Scientist: A glutamate, set in a loop between an isoleucine and a proline, marks this site on a bacterial gamma carbonic anhydrase family protein. The binder is an antibody Fv.

The target: MLLSHVGRSPRIEPSAYVAPTATVCGDVVIGAKCRIMHGASIVAEGGQIEIGECCIIMENAVVRSTGRHSTRIGSHCLVGPNAHLVGCVVEDEVFIATGAAIFHGARRR

The starting design: VH: DVQLKQSGSSLVQPSQSLSVTCTVSGFSLTRYYIHWVRQSPGKGLEWLGVIYAAGATDYNAAFISRLSITKDNSKSQVFFKMNSLQARDTAIYYCARMNFLRPGENNREYWGQGTSVTVSS VL: DIQVTQTPSSLSASLGGKVTITCKTSQDVKGYFAWYQHKPGKGPRLLIHYASELQPGIPSRFSGSGSGRDYSFSISNLEPEDIATYYCLQYANGYTFGGGTKLEIK

A model of the two together, with the target as the first chain:
């Protein structure tokens, strides 16, 4: 489900897959060939979320940004099921474990 | 200033290959996609393929067996090669920055000047 | 493969008038749909993307609408500079141009 927030809407490459039960809300950019799996929540409450190319955001993962902390995920990343990313930077080719919680100020390589 | 500059026009004999280089300036190939489109008298505009920012490609199914798009990010160059040209491939070939994801200036399209290709028959 | 059928193939209209061009797709393209203007000697020009979003600098007399498999493009208050060939493009799965509509102003 694609939702606007504060006049900003998601921008998603057509080659990306967004599962019917996934939620993408606000100022979110999703690059080519990404897979946003069932129950995933990508919510830019404030700031921006940018996801590069060829990423997989697994089932029920949560990716958020806040007014003070945007979230950036590089290309060729995997965000494991039930992971929780808030206001952080994930570099290219990083695999985030199932259920991991990563908060603002964190950088994963 | 964003620019896409293509290699010049060519006359190609049937069965030979076409190579076109698109040199970009004012932006990084690591951030933007480059598409290839041709305009022919019989069919108008045809999309040929794209190379994405991270280097993946997609091709029009009708051309996939004879088309290759590659790039060199450090030289800001995209290389288009098409094999086995026939008379029906006579067209103007364009490279273009077509990116609908970003608003404003980043969403603006830019096109090369075109490369006129004539296939003698 | 997504097929795109654009109608009409040519169109003649008066200055100040209004024209409408339609495209139908073989599959639901979910609004991933664009409209281009192409004049001889120039590269194609994007007018509208995402079905209805006008590009910066494009006059509001150009408009687009539609959803699913059915998309429309209109030009109101036709001006001499609008003489061109117009193309639709689906970009939901691969990229497919319509056959084009040649606009003449009498």
């Amino acid at each position: 489900m694609l939702l606007s927030h504060v006049g900003r809407s998601p921008r998603i490459e057509p080659s990306a897959y967004v599962a019917p039960t996934a939620t993408v809300c606000g100022d979110v950019v999703i690059g080519a060939k990404c897979r946003i799996m069932h129950g995933a929540s990508i919510v830019a409450e404030g700031g921006q979320i940018e996801i590069g190319e060829c990423c997989i955001i697994m089932e029920n993962a949560v990716v958020r940004s806040t007014g003070r902390h945007s979230t950036r995920i590089g290309s060729h990343c995997l965000v494991g099921p039930n992971a929780h990313l808030v206001g952080c930077v994930v570099e290219d080719e990083v695999f985030i474990a199932t259920g991991a919680a990563i908060f603002h100020g964190a950088r994963r390589r | 200033d964003v620019q896409l500059k293509q290699s010049g026009s060519s006359l190609v004999q049937p069965s030979q290959s076409l190579s076109v280089t698109c040199t970009v300036s004012g932006f990084s190939l690591t951030r933007y996609y480059i598409h290839w489109v041709r305009q022919s008298p019989g069919k108008g505009l045809e999309w040929l393929g794209v190379i994405y920012a991270a280097g993946a490609t997609d091709y029009n199914a009708a051309f996939i067996s004879r088309l290759s798009i590659t790039k060199d990010n450090s030289k800001s160059q995209v290389f288009f090669k098409m094999n086995s040209l026939q008379a029906r491939d006579t067209a103007i070939y364009y490279c273009a920055r077509m990116n609908f994801l970003r608003p404003g200036e980043n969403n603006r399209e830019y096109w090369g000047q075109g490369t006129s290709v004539t296939v003698s028959s | 493969d997504i097929q795109v059928t654009q109608t009409p193939s040519s169109l003649s209209a008066s200055l100040g008038g209004k024209v409408t061009i339609t495209c139908k797709t073989s599959q639901d393209v979910k609004g991933y749909f664009a409209w281009y203007q192409h004049k001889p000697g120039k590269g194609p020009r994007l007018l509208i993307h995402y079905a209805s979003e006008l590009q910066p600098g494009i006059p509001s007399r150009f408009s687009g609408s539609g959803s699913g498999r059915d998309y429309s493009f209109s030009i109101s208050n036709l001006e001499p500079e609008d003489i061109a060939t117009y193309y639709c493009l689906q970009y939901a799965n691969g990229y497919t141009f319509g056959g084009g509509t040649k606009l003449e102003i009498k």

How do they meet?

Colleague: The structures and outcomes here all come from modelling, and no experiment has checked them. I number each chain sequentially, with HC for heavy and LC for light. That glutamate, target Glu13, hydrogen-bonds to HC Tyr33, while the HC CDR2 loop lies against target Ala32, Lys33 and Glu53. Each design is built on and compared with the best so far, the template.

Scientist: LC Ala92, in CDR3, just grazes target Pro14. What does LC p.Ala92Tyr do?

Colleague: It ranks worse, so the template stays. The complex has no reliable predicted arrangement, which leaves no new contacts to read. Perhaps a ring is too bulky there.

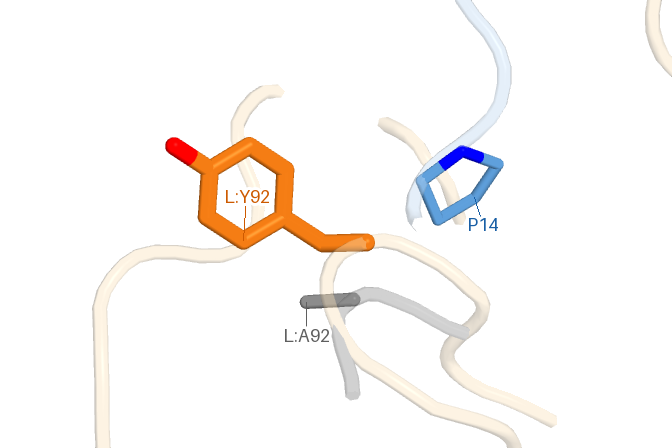
LC p.Ala92Tyr beside target Pro14, with the old side chain gray, the new one orange and the target's residues blue. These views use one predicted model apiece and draw its polar contacts as dashes; the description keeps to bonds found in a majority of the models.

Scientist: HC Arg31, in CDR1, forms a salt bridge with target Glu50, and HC Thr57, in CDR2, brushes target Lys33. What about HC p.Arg31Lys/p.Thr57Lys?

Colleague: That is expected to be a stronger binder, and it becomes the template. HC Lys31 holds no lasting contact with the target, and HC Lys57 still only brushes target Lys33. The contacts don't explain the gain, though the lost salt bridge seems dispensable.

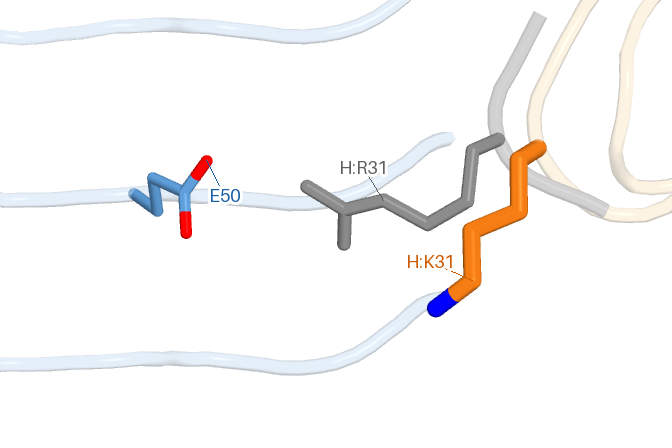
HC p.Arg31Lys with target Glu50.

Scientist: HC Tyr52, in CDR2, rests against target Ala32 and Lys33. How does HC p.Tyr52Leu fare?

Colleague: Far worse in the ranking, with no dependable placement on the target. A flat ring can support both an alanine methyl and the hydrocarbon stretch of a lysine, and the shorter, branched leucine probably cannot. The tyrosine stays.

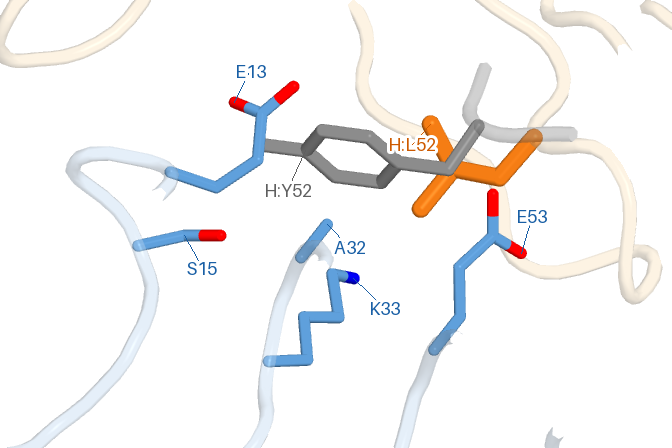
HC p.Tyr52Leu among target Glu13, Ser15, Ala32, Lys33 and Glu53.

Scientist: Take HC p.Gly55Asp/p.Met98Ser. The glycine, in CDR2, skims target Glu53, and the methionine, in CDR3, has no consistent target contact.

Colleague: The pair ranks better and both are carried forward. Neither new residue steadily touches the target, but HC Ala54 gains a backbone hydrogen bond to target His76. The CDR2 loop may settle differently, though I can't assign that to either mutation.

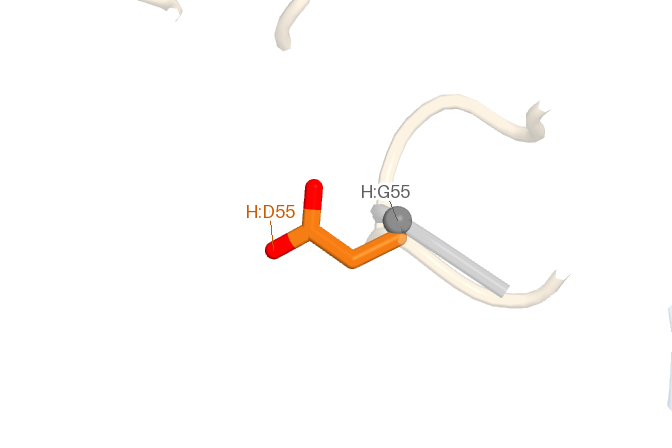
HC p.Gly55Asp, with no target residue close enough to be drawn.

Scientist: HC Asn106, in CDR3, makes no regular contact with the target. And HC p.Asn106Asp?

Colleague: The ranking is about level, so the template is unchanged. The aspartate also stays off the target, which may be why the added charge matters little here.

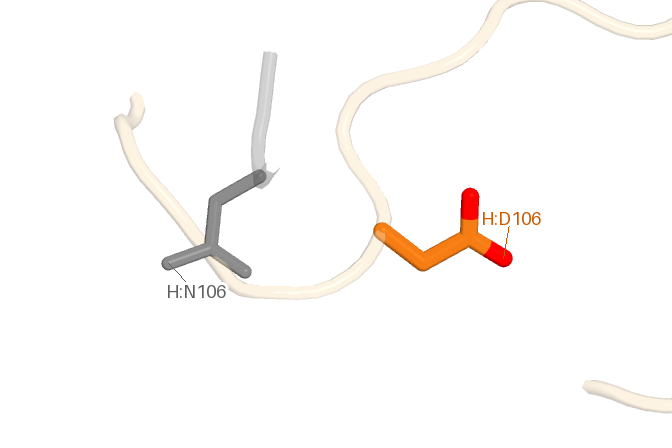
HC p.Asn106Asp, with no target residue near enough to show.

Scientist: HC Ala53 hydrogen-bonds to target Glu53 through its backbone, while LC Ala51, in CDR2, has no stable target contact. What comes of HC p.Ala53Ser/LC p.Ala51Ile?

Colleague: It is expected to bind about as well, and neither mutation is kept. The serine preserves the backbone bond and adds its own hydrogen bond to target Glu53, while the isoleucine stays clear. The new bond may merely replace one to water, or the isoleucine may offset it.

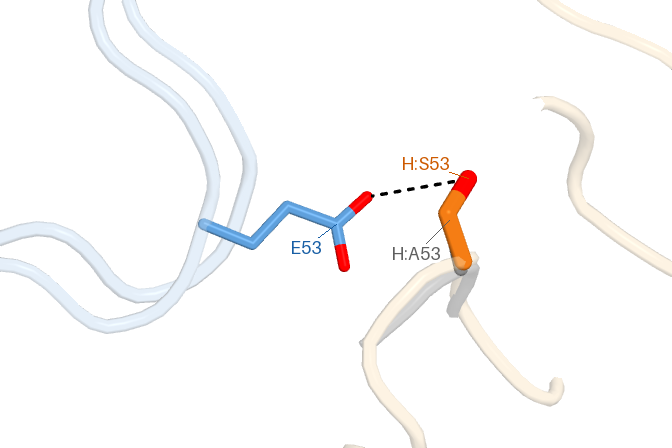
HC p.Ala53Ser with target Glu53.

Scientist: Back to LC Ala92, at the edge of target Pro14. What happens with LC p.Ala92Arg?

Colleague: We expect a weaker binder, so the alanine remains. Arginine grazes the proline just as lightly. With tyrosine also ranking worse, I infer that this position suits a small side chain.

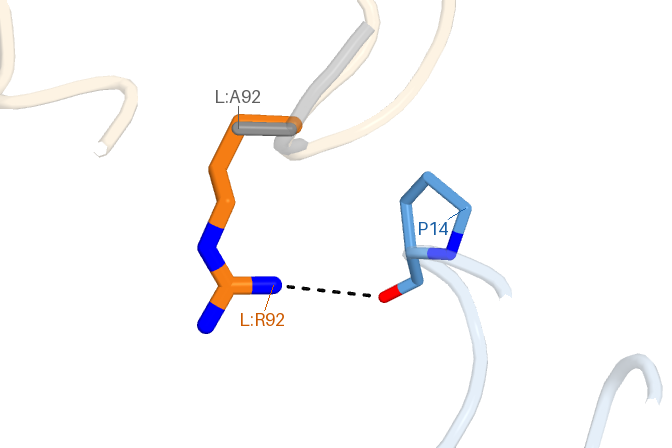
LC p.Ala92Arg beside target Pro14.

Scientist: LC Tyr95, also in CDR3, makes glancing contact with target Glu13. How about LC p.Tyr95Arg?

Colleague: This one ranks better and is the new template. Yet the arginine has no persistent target contact, and HC Tyr33 loses its hydrogen bond to target Glu13. Positive charge near that glutamate might help at a distance, but the contacts don't account for the result.

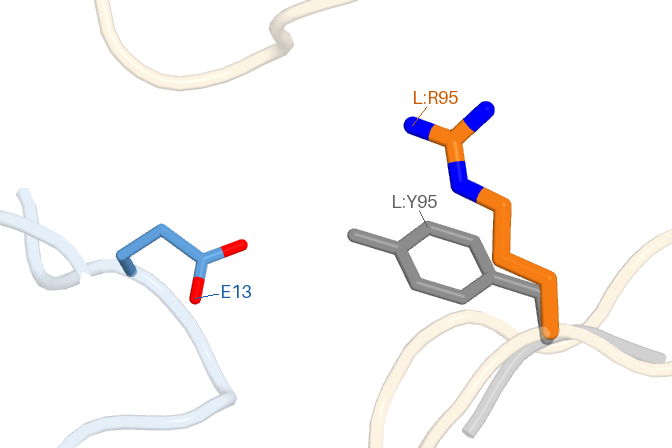
LC p.Tyr95Arg with target Glu13.

Scientist: HC Leu101, in CDR3, lies across target Arg11, Ile12, Glu13 and Val29. LC Tyr50, in CDR2, doesn't steadily engage the target. What of HC p.Leu101Phe/LC p.Tyr50Asp?

Colleague: The design ranks far worse and is set aside. Its position on the target is uncertain. The larger ring could disturb the leucine's fit, or the new charge could unsettle nearby loops, but the two can't be separated.

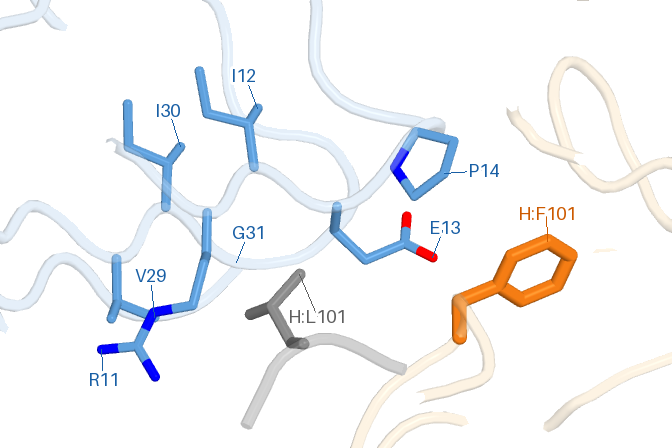
HC p.Leu101Phe laid onto the template's pose, near target Arg11, Ile12, Glu13, Pro14 and Val29.

Scientist: Now HC p.Leu101Phe/p.Asn106Asp/LC p.Tyr50Asp. The template still has the leucine across that patch, with the asparagine and tyrosine off the target.

Colleague: Together they are expected to make a stronger binder, and all three enter the template. HC Phe101 only brushes target Arg11, and neither aspartate holds a target contact. In this template it is HC Phe100 that covers target Arg11 through Pro14. HC p.Asn106Asp, neutral alone on an earlier template, is the sole difference from the previous design, so its effect depends on context. It may help CDR3 adopt a shape that accommodates the other mutations.

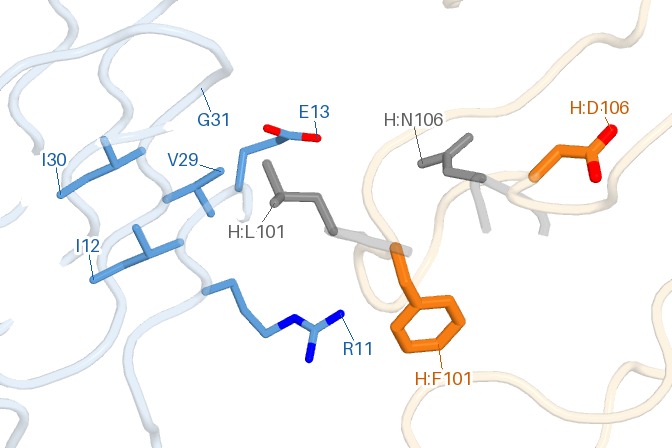
HC p.Leu101Phe/p.Asn106Asp, with target Arg11, Ile12, Glu13 and Val29.

Scientist: Consider HC p.Tyr52His/p.Phe101His/LC p.Tyr32Phe. HC Tyr52 leans on target Ala32 and Lys33, and HC Phe101 skims target Arg11. LC Tyr32, in CDR1, sits against target Pro14 and hydrogen-bonds to the backbone of target Ile12.

Colleague: That ranks far worse, and the template holds. No trustworthy arrangement emerges. Histidine offers a smaller, more polar ring, and phenylalanine lacks the hydroxyl for the bond to target Ile12. Any of these could contribute, although the leucine result already points to HC position 52.

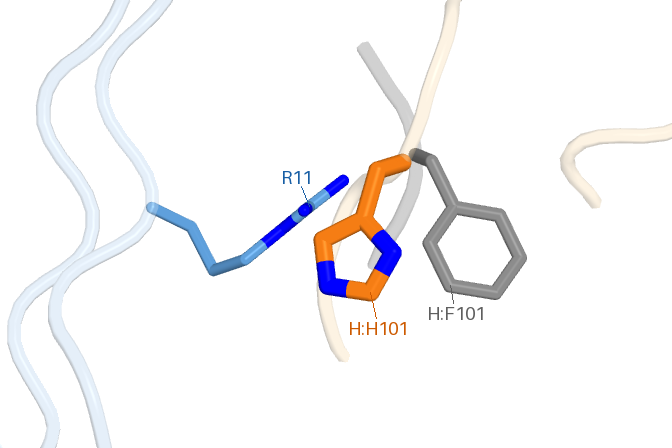
HC p.Phe101His laid onto the template's pose, beside target Arg11.

Scientist: HC Phe100 spans target Arg11, Ile12, Glu13 and Pro14, and LC Tyr32 meets target Ile12 and Pro14. What is the prediction for HC p.Phe100Ile/LC p.Tyr32Thr?

Colleague: A weaker binder is expected, so both rings stay. The isoleucine has no lasting hold on the target. The threonine still touches target Pro14 but makes no bond to target Ile12. Both replacements are probably too short to do all that the rings do, though their shares of the loss are unknown.

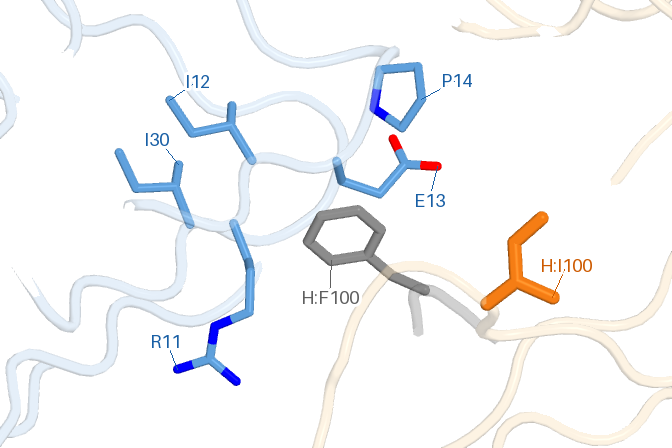
HC p.Phe100Ile with target Arg11, Ile12, Glu13, Pro14 and Ile30.

Scientist: In this template HC Tyr33, in CDR1, presses against target Glu13 and again hydrogen-bonds to it. HC Arg102, in CDR3, contacts target Val29 and forms a salt bridge with target Glu50. What about HC p.Tyr33Trp/p.Arg102Asn?

Colleague: It falls far below the template in rank and isn't kept. The modelled placement is unreliable. Tryptophan is bulkier and has no hydroxyl, while asparagine lacks arginine's reach and charge, so either could be responsible.

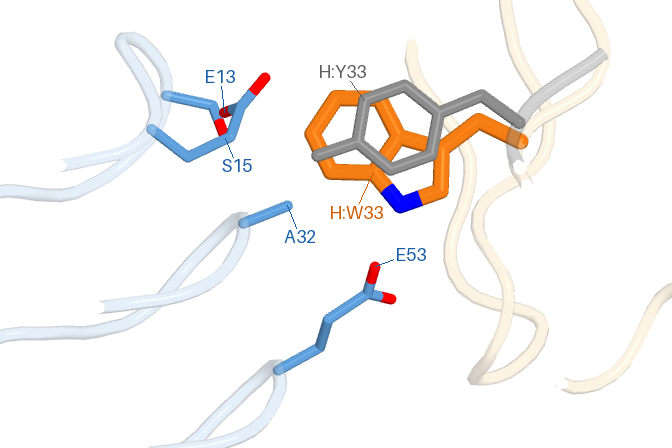
HC p.Tyr33Trp laid onto the template's pose, among target Glu13, Ser15, Ala32 and Glu53.

Scientist: And HC p.Tyr33Phe/p.Ala56Leu? The tyrosine holds target Glu13, and the alanine, in CDR2, nestles against target Lys33.

Colleague: It is expected to be a far weaker binder, so the template stands. There is no dependable pose to inspect. Phenylalanine keeps the ring but cannot hydrogen-bond to the glutamate, and leucine might crowd the lysine. This pair doesn't isolate the hydroxyl's role.

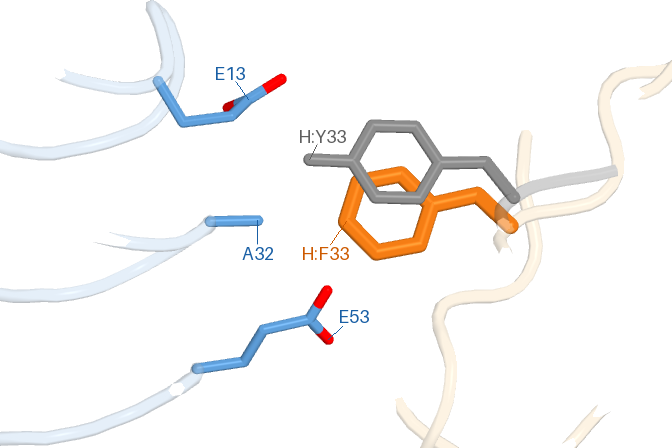
HC p.Tyr33Phe laid onto the template's pose, near target Glu13, Ala32 and Glu53.

Scientist: What does HC p.Tyr33Ile/p.Phe100Leu give? Both original rings touch target Glu13, and the phenylalanine also covers target Arg11, Ile12 and Pro14.

Colleague: This ranks far worse, and neither mutation is adopted. The binder's placement is again unresolved. Branched aliphatic side chains probably can't reproduce the broad surfaces these rings present to the target loop.

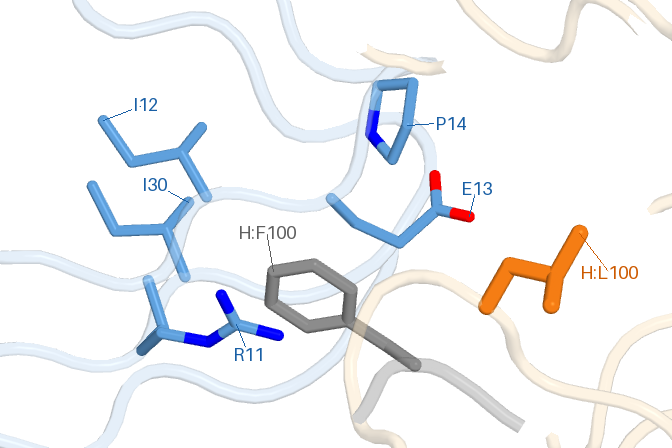
HC p.Phe100Leu laid onto the template's pose, with target Arg11, Ile12, Glu13, Pro14 and Ile30.

Scientist: Which design is best overall?

Colleague: The one carrying HC p.Arg31Lys/p.Gly55Asp/p.Thr57Lys/p.Met98Ser/p.Leu101Phe/p.Asn106Asp and LC p.Tyr50Asp/p.Tyr95Arg. It ranks far better than the start, and its interface is predicted with confidence.

Its sequence: VH: DVQLKQSGSSLVQPSQSLSVTCTVSGFSLTKYYIHWVRQSPGKGLEWLGVIYAADAKDYNAAFISRLSITKDNSKSQVFFKMNSLQARDTAIYYCARSNFFRPGEDNREYWGQGTSVTVSS VL: DIQVTQTPSSLSASLGGKVTITCKTSQDVKGYFAWYQHKPGKGPRLLIHDASELQPGIPSRFSGSGSGRDYSFSISNLEPEDIATYYCLQYANGRTFGGGTKLEIK

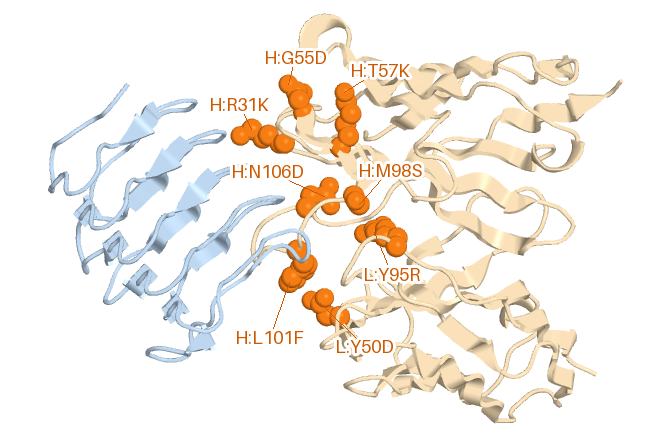
The whole final complex, with the target pale blue, the binder pale orange and the side chains that differ from the start as orange spheres.

Scientist: So what does this target want from a binder?

Colleague: The predictions favor aromatic rings around the target's Arg11 to Pro14 loop: HC Phe100 along it, HC Tyr33 at Glu13, and LC Tyr32 on Pro14, bonded to the Ile12 backbone. They also favor HC Tyr52 against target Ala32 and Lys33. Only that last ring is tested alone, so the case for the others is less direct.

Around them, the best design keeps complementary charges, HC Asp58 for target Lys33 and HC Arg102 for target Glu50. The backbones of HC Ala53 and Ala54 bond to target Glu53, the latter also to target His76, and the small HC Ala56 fits against target Lys33.

The predictions argue against replacing those rings, enlarging LC Ala92, or pairing HC Phe101 with LC Asp50 without HC Asp106. The mutations they favor leave side chains with little or no direct target contact, which suggests preserving the core and varying its surroundings.